A lone arginine supplies the only positive charge at this site on the target, an ABM domain-containing protein. It sits on a helix, and the surface around it combines hydrophobic side chains, a loop rich in glycine and alanine, and a stretch of β-strand. The binder is a nanobody, numbered sequentially along its chain, as is the target. All the complexes are computed models, so both structures and outcomes are predictions, not measurements.

Target: MLIVAGHLTVAATQREAYLAGCERVVEQARRMPGCLDFAISADRVDPQRINVFERWRSRTELEAFRGDGPDDAASGALLGAAVAEYDVAAERSLTGADLE

Starting nanobody: QVQLQESGGGLVQPGSSLRLSCAASGFSLDSYAMHWVRQAPGKGPEWVSIIIISLNYINYATSVKGRFSISRDNPSKTLYLQMNSLRPEDSAVYYCARSSADADNFYNLDNLDYRGQGTQVTVSS

Structure prediction before any mutation:
């Protein structure tokens, strides 16, 4: 199981447009086999910051979603990114819910 | 160490196509934002395109959007720029480049930590 997490940086005046352009990729990701969580969200404190969180069952399923890379240009300019992949060694529910 | 080497430039007529290649070594293309940048004589460098493989993100300068296409081949560690419908104003030295890990603005060319030697593209009738 993998987590992909971090943040993106955009111009504050462009953040809403950037997020609107992400709506389709979020919908597509959430329908993919092995996508357990997928979110791209505006940060409440920093108007340039977009928070990224993905959770995938396996690297194979993540790579199937990524494919050969993007075919189309993004709808907005991405100024910076600090996003990493994390291999999950163990998980424990904090709410008693089934995390599968 | 980190190296980038461009190839595929040449002299072509307007409306022609070229594909530029960038051979990368010493790092993973999946771990960095990668760019194409060009510089015409007497002009400052101009950003052309970006790809961030791990974020499924590409973008282009408005002057080339719809004509140029950035791509990569991870097994060969090669970045490509497909240039279609070439115009005289596309004449420049083309560089592939990598953003530094701590870049705060990908479009600030001072945040590129490595680039190759460049490949000349000349579009002339």
């Amino acid at each position: 199981m993998l987590i992909v997490a971090g943040h993106l940086t955009v111009a504050a005046t462009q953040r809403e447009a950037y997020l609107a352009g992400c709506e389709r990729v979020v919908e597509q990701a959430r329908r993919m086999p092995g996508c357990l969580d997928f979110a791209i969200s505006a940060d409440r404190v920093d108007p340039q910051r977009i928070n990224v969180f993905e959770r995938w069952r396996s690297r194979t399923e993540l790579e199937a979603f990524r494919g050969d890379g993007p075919d189309d240009a993004a709808s907005g300019a991405l100024l910076g990114a600090a996003v990493a992949e994390y291999d999950v060694a163990a998980e424990r529910s904090l709410t008693g819910a089934d995390l599968e | 160490q980190v190296q980038l080497q461009e190839s595929g430039g040449g002299l072509v007529q307007p409306g022609s196509s070229l594909r530029l290649s960038c051979a990368a070594s010493g790092f993973s293309l999946d771990s960095y934002a990668m760019h194409w940048v060009r510089q015409a004589p007497g002009k400052g460098p101009e950003w052309v395109s970006i790809i961030i493989i791990s974020l499924n993100y590409i973008n282009y300068a408005t002057s080339v959007k719809g004509r140029f296409s950035i791509s990569r081949d991870n097994p060969s560690k090669t970045l490509y720029l497909q240039m279609n419908s070439l115009r005289p104003e596309d004449s420049a030295v083309y560089y592939c480049a990598r953003s530094s890990a701590d870049a705060d603005n990908f479009y600030n060319l001072d945040n590129l930590d490595y680039r190759g030697q460049g490949t000349q593209v000349t579009v002339s009738s």

At the outset, the binder's CDR2 lays Leu55 against target Leu8 and Val83, and Tyr57 against target Tyr18, Ala74 and Leu78. From CDR3, Phe106 lies along target residues Leu78 to Ala81. Each mutant is built on the best design so far, the baseline, and compared with it.

Here's the deal with M34L: it is predicted to bind better, and becomes the baseline. Neither methionine nor leucine at this CDR1 position keeps a contact with the target. Elsewhere, binder Ile53 reaches target Arg66, binder Asn56 meets target Phe65, and binder Ala103 forms a backbone hydrogen bond with target Ala81, while binder Ile58 and Tyr107 lose some packing. Any benefit is presumably indirect, through how the loops sit.

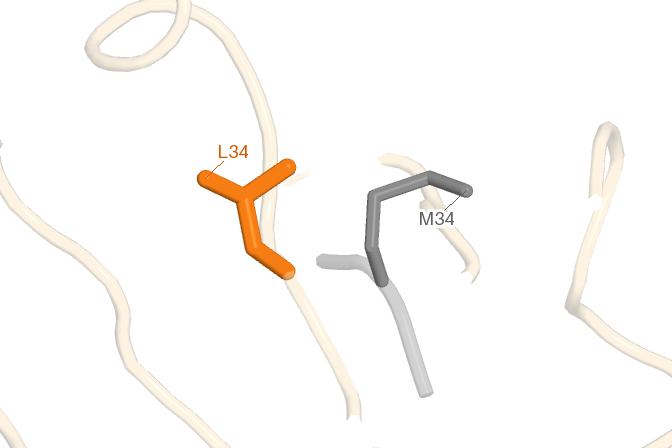
M34L, with the old side chain gray and the new one orange; target residues, blue in close-ups, are too distant to be drawn here. The close-ups each come from a single predicted structure, whose polar contacts are dashed; the discussion ignores those that don't recur across predictions.

Regarding the target, the I58T mutant is a worse predicted binder than the baseline. This CDR2 position loses its backbone hydrogen bond with target Ala74, and the threonine rests on target Pro70 instead. The smaller, more polar side chain may let the target loop settle differently, and new contacts from binder Ile51 and Arg72 apparently don't compensate.

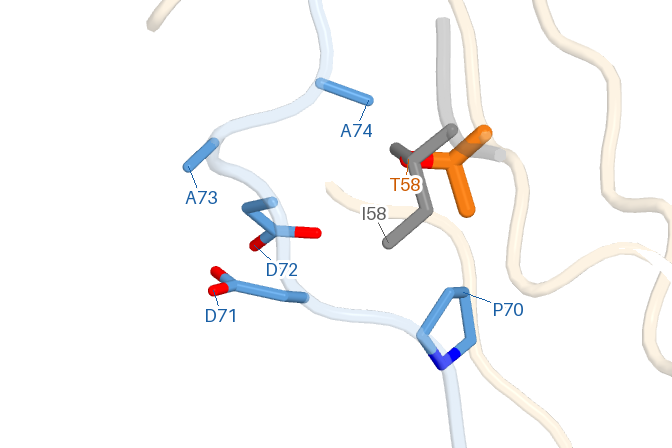
I58T beside the target loop from Pro70 to Ala74.

As for S54Y, modelled binding suffers. The CDR2 serine only grazes target Glu54 and Arg66, whereas tyrosine leans on target Val83. Its binder neighbours Ile53, Leu55 and Asn56 lose their hold on target Arg66, Val83 and Phe65, respectively, which suggests that the bulky ring displaces them.

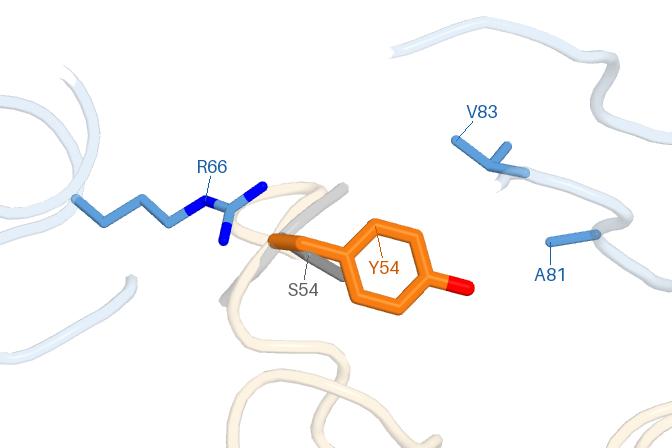
S54Y with target Arg66, Ala81 and Val83.

N56Y versus the baseline comes out better in the prediction, and is carried forward. Asparagine at this CDR2 position touches target Val25 and Phe65. Tyrosine keeps both, adds target Phe38 and Arg66, and makes a backbone hydrogen bond with target Ala74. An aromatic ring plausibly fills this largely hydrophobic pocket better than a short amide, outweighing the loss of the bond between binder Asn105 and target Leu79.

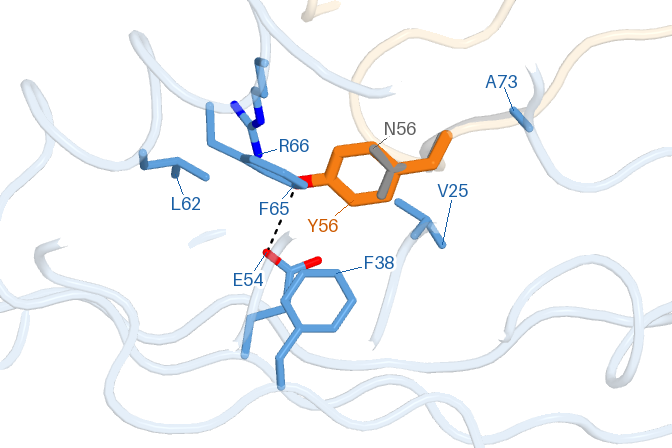
N56Y among target Val25, Phe38, Glu54, Phe65 and Arg66.

The story with Y56R is that it is expected to bind worse. Arginine still lies against target Phe65, bonds to its backbone and touches target Pro70, but gives up target Val25, Phe38 and Arg66. The salt bridge from binder Asp30 to target Arg66 goes too. A flexible cation seems a poor substitute for the ring, particularly near another arginine.

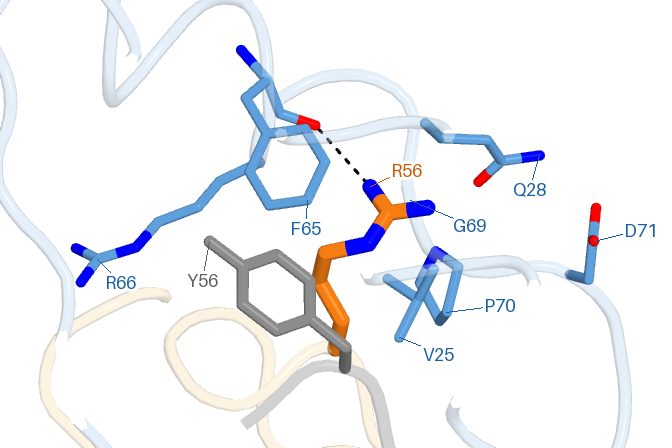
Y56R with target Val25, Phe65, Arg66 and Pro70.

Against this target, the mutant combining Y56G and N105D is a far worse predicted binder than the baseline. Glycine leaves the pocket empty and merely brushes target Pro70, while binder Asp30 and Ile53 let go of target Arg66. In CDR3, Asp105 gains a backbone bond with target Leu79. The missing ring is the likelier cause, though the pair doesn't separate the swaps.

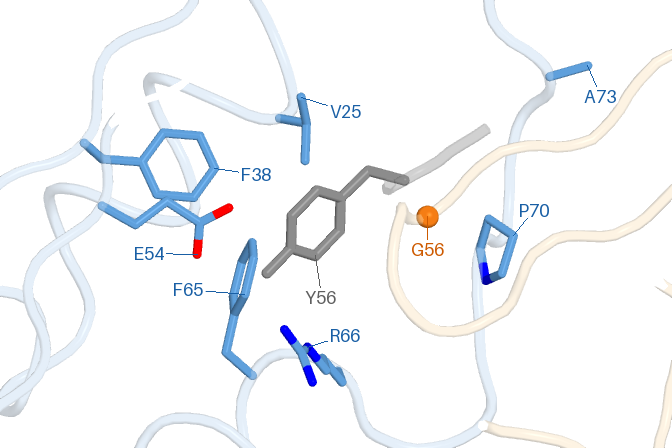
Y56G with target Val25, Phe38, Phe65 and Pro70.

On the matter of Y57T, computed binding is essentially unaffected, so the baseline keeps tyrosine. That CDR2 ring spreads over target Tyr18, Ala74, Ser75, Gly76 and Leu78, bonding to the backbone of the last two. Threonine retains packing on target Tyr18 and Leu78 and hydrogen-bonds to the former. Binder Phe106 and Tyr107 also gain bonds to the target backbone, which may offset the smaller footprint.

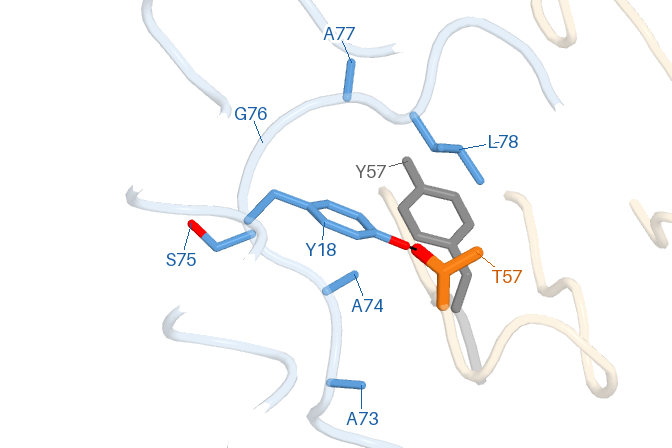
Y57T with target Tyr18 and the loop from Ala73 to Leu78.

Set against the baseline, A101I with D102N is predicted to be better, and both swaps stay. These CDR3 positions only skim target Ala81 before and after, with the asparagine also nearing target Ala82. Further along, binder Asn105 and Phe106 gain backbone bonds with target Leu79. A β-branched residue or the removal of a charge might help CDR3 align with the strand, but neither swap can be credited alone.

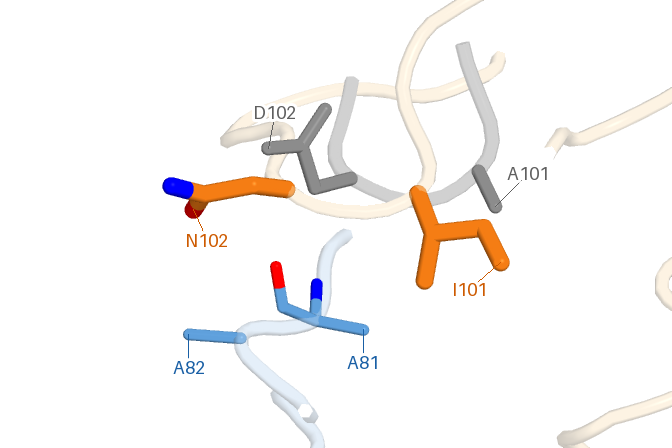
A101I and D102N near target Ala81 and Ala82.

Here's how Y56V goes: it binds worse in the model. Valine preserves hydrophobic contact with target Val25 and Phe65 and picks up target Pro70. It loses target Phe38 and Arg66, along with the hydrogen bond that tyrosine makes to target Glu54 in this baseline. Hydrophobicity without reach appears insufficient.

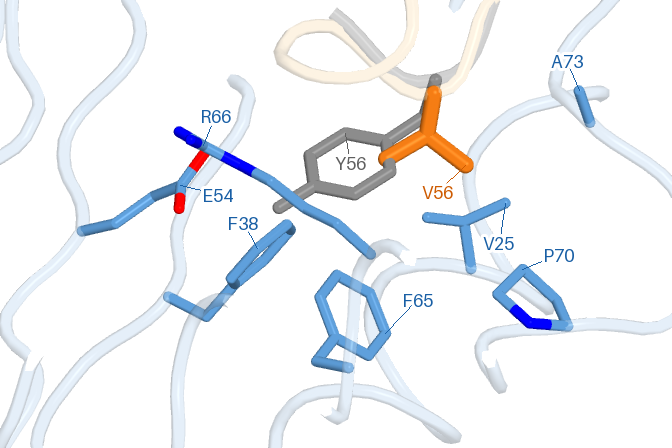
Y56V with target Val25, Phe38, Glu54, Phe65 and Pro70.

Toward the target, the D30P mutant is about as good a predicted binder as the baseline, and isn't kept. The CDR1 aspartate forms a salt bridge with target Arg66 but also sits near the like charge of target Glu63. Proline simply rests against that arginine, so losing an attraction and a repulsion together may roughly cancel.

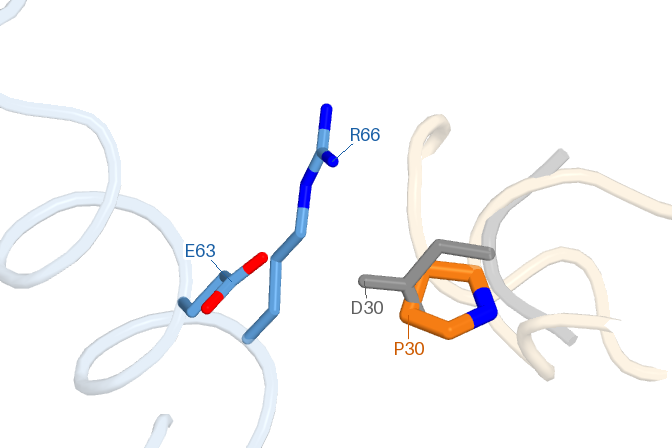
D30P with target Glu63 and Arg66.

When I58T is tried on this newer baseline, predicted binding hardly changes, and isoleucine stays. Here the isoleucine has only glancing contact with target Ala73, and threonine is similarly loose by target Ala73 and Ala74. This baseline shows no backbone bond at the position to lose, which may be why the earlier penalty disappears.

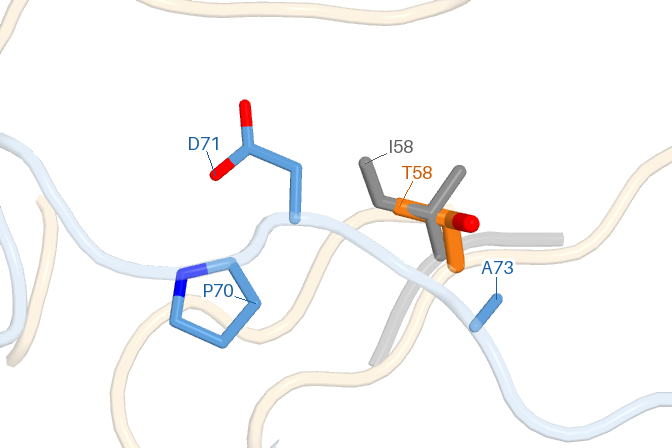
I58T with target Pro70, Asp71 and Ala73.

Y57T versus the current baseline is again computed as equivalent, and is left behind. Threonine holds on to target Leu78 but loses the bond to its backbone and the packing on target Tyr18 and Ala74. The contacts don't explain why this costs so little.

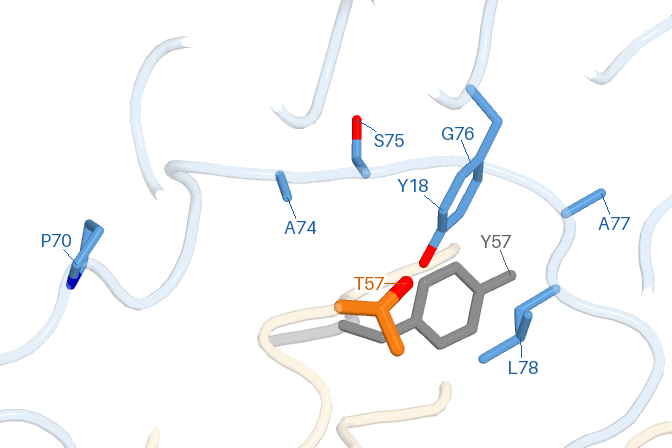
Y57T with target Tyr18, Ala74 and Leu78.

The deal with S54A is that it is expected to bind about the same, leaving the baseline unchanged. Alanine, like serine, sits at the fringe of target Glu54 and Arg66, so the serine hydroxyl seems to contribute little.

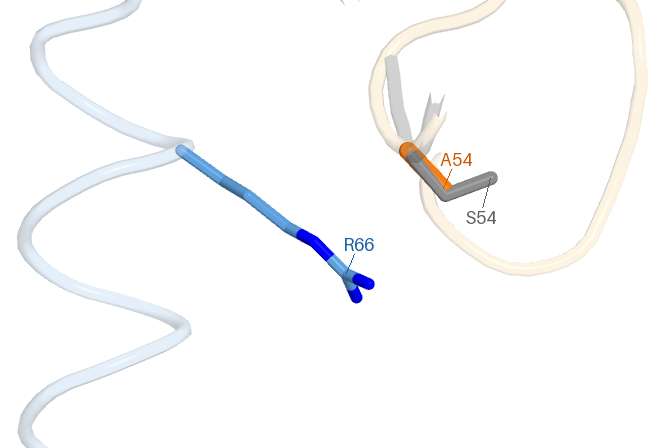
S54A beside target Arg66.

For this target, the mutant carrying Y57T and F106L is a worse modelled binder than the baseline. Threonine is left with a hydrogen bond to target Tyr18. Leucine touches only target Leu78, where phenylalanine ran on to target Ala81, and the backbone bonds from binder positions 105 and 106 to target Leu79 vanish. Since Y57T alone is neutral, suspicion falls on F106L or on the combination.

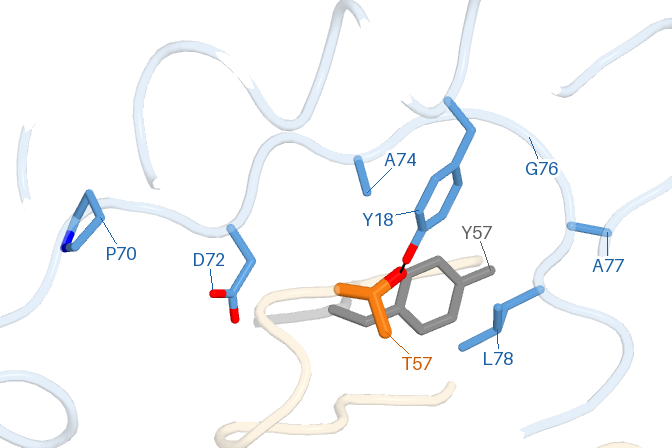
Y57T, from the pair with F106L, near target Tyr18, Ala74 and Leu78.

With Y57V and F106L together, predicted binding suffers badly. Valine cannot hydrogen-bond through its side chain and scarcely reaches the tyrosine's former partners. Leucine again holds only target Leu78, and now the bond from binder Ala103 to target Ala81 goes along with those to target Leu79. Weakening both positions may loosen the whole strand pairing.

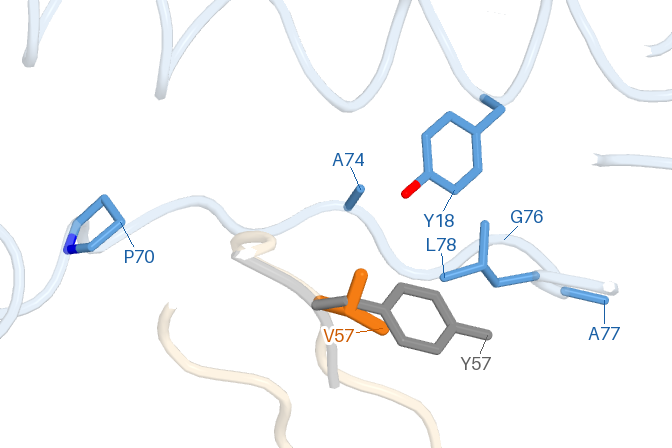
Y57V with target Tyr18, Ala74 and Leu78.

Compared with the baseline, S54E is computed to be better, and is adopted. Glutamate packs against target Arg66, which serine hardly reached, and binder Tyr56 gains packing on the target's own Glu54. A long, flexible acid plausibly suits the arginine where alanine is too short and tyrosine too bulky. Still, the modelled contact is packing, not a salt bridge, and binder Asp30 loses its bridge to that arginine.

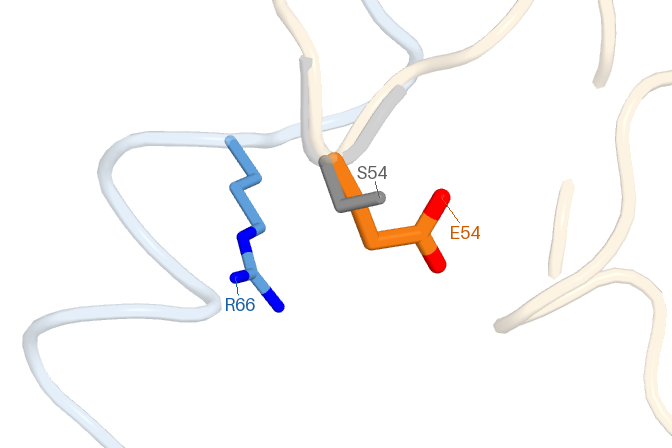
S54E beside target Arg66.

Here's what happens with Y56S: it is predicted to bind far worse. Serine abandons target Val25, Phe38, Glu54, Phe65 and Arg66, and just grazes target Pro70. Binder Glu54 also ends up near the like charge of target Glu85. A hydroxyl seems of little use without the ring to carry it into the pocket.

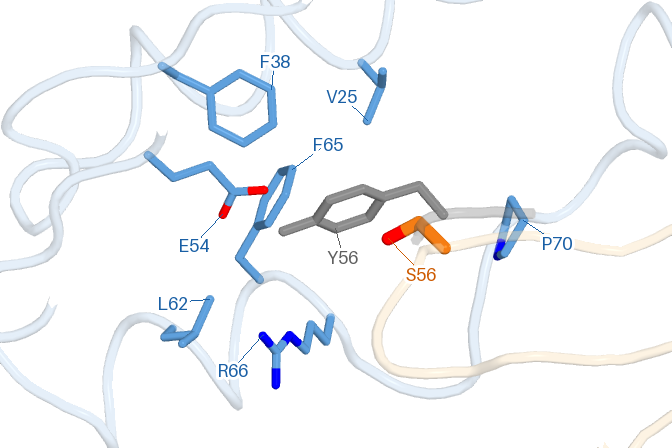
Y56S with target Val25, Phe38, Glu54, Phe65 and Arg66.

Regarding the target, the F106M mutant is a far worse predicted binder than the baseline. Methionine keeps target Leu78 but loses target Leu79, Gly80 and Ala81, and the backbone bonds from binder positions 103, 105 and 106 all disappear. This swap isolates the position, and suggests that the flat ring holds CDR3 against the strand in a way a flexible chain cannot.

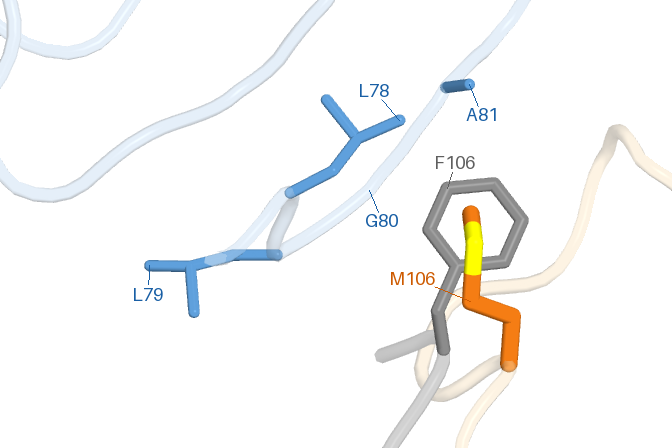
F106M along target Leu78, Leu79, Gly80 and Ala81.

The best design overall carries M34L, S54E, N56Y, A101I and D102N. It is predicted to bind far better than the starting nanobody, with a confidently modelled interface.

Final nanobody: QVQLQESGGGLVQPGSSLRLSCAASGFSLDSYALHWVRQAPGKGPEWVSIIIIELYYINYATSVKGRFSISRDNPSKTLYLQMNSLRPEDSAVYYCARSSINADNFYNLDNLDYRGQGTQVTVSS

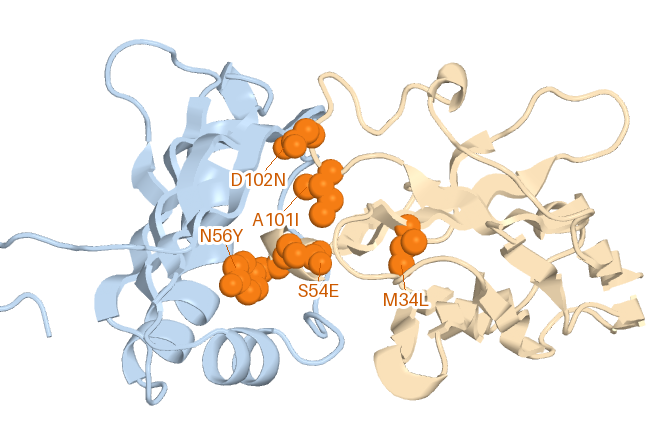
The whole final complex, with the target pale blue, the binder pale orange and side chains that differ from the start as orange spheres.

The predictions favor a binder anchored by aromatic rings in both CDR2 and CDR3. Binder position 56 wants tyrosine, packed among target Val25, Phe38, Phe65 and Arg66 and hydrogen-bonded to target Glu54. Binder position 106 wants phenylalanine, lying along target Leu78 to Ala81 while the CDR3 backbone pairs with the strand. Around these anchors, the models prefer binder Glu54 against target Arg66, together with binder Leu34 and the Ile101 and Asn102 pair. Binder Leu55 covers target Leu8 and Val83, though no swap tests it.

There is some room on the binder for proline at 30 or threonine at 57, while threonine at 58 is neutral at best. The things to avoid, by these predictions, are a small, aliphatic or positive residue at 56, a bulky ring at 54, and a non-aromatic replacement at 106, which in every mutant tried comes with lost backbone pairing to the target strand.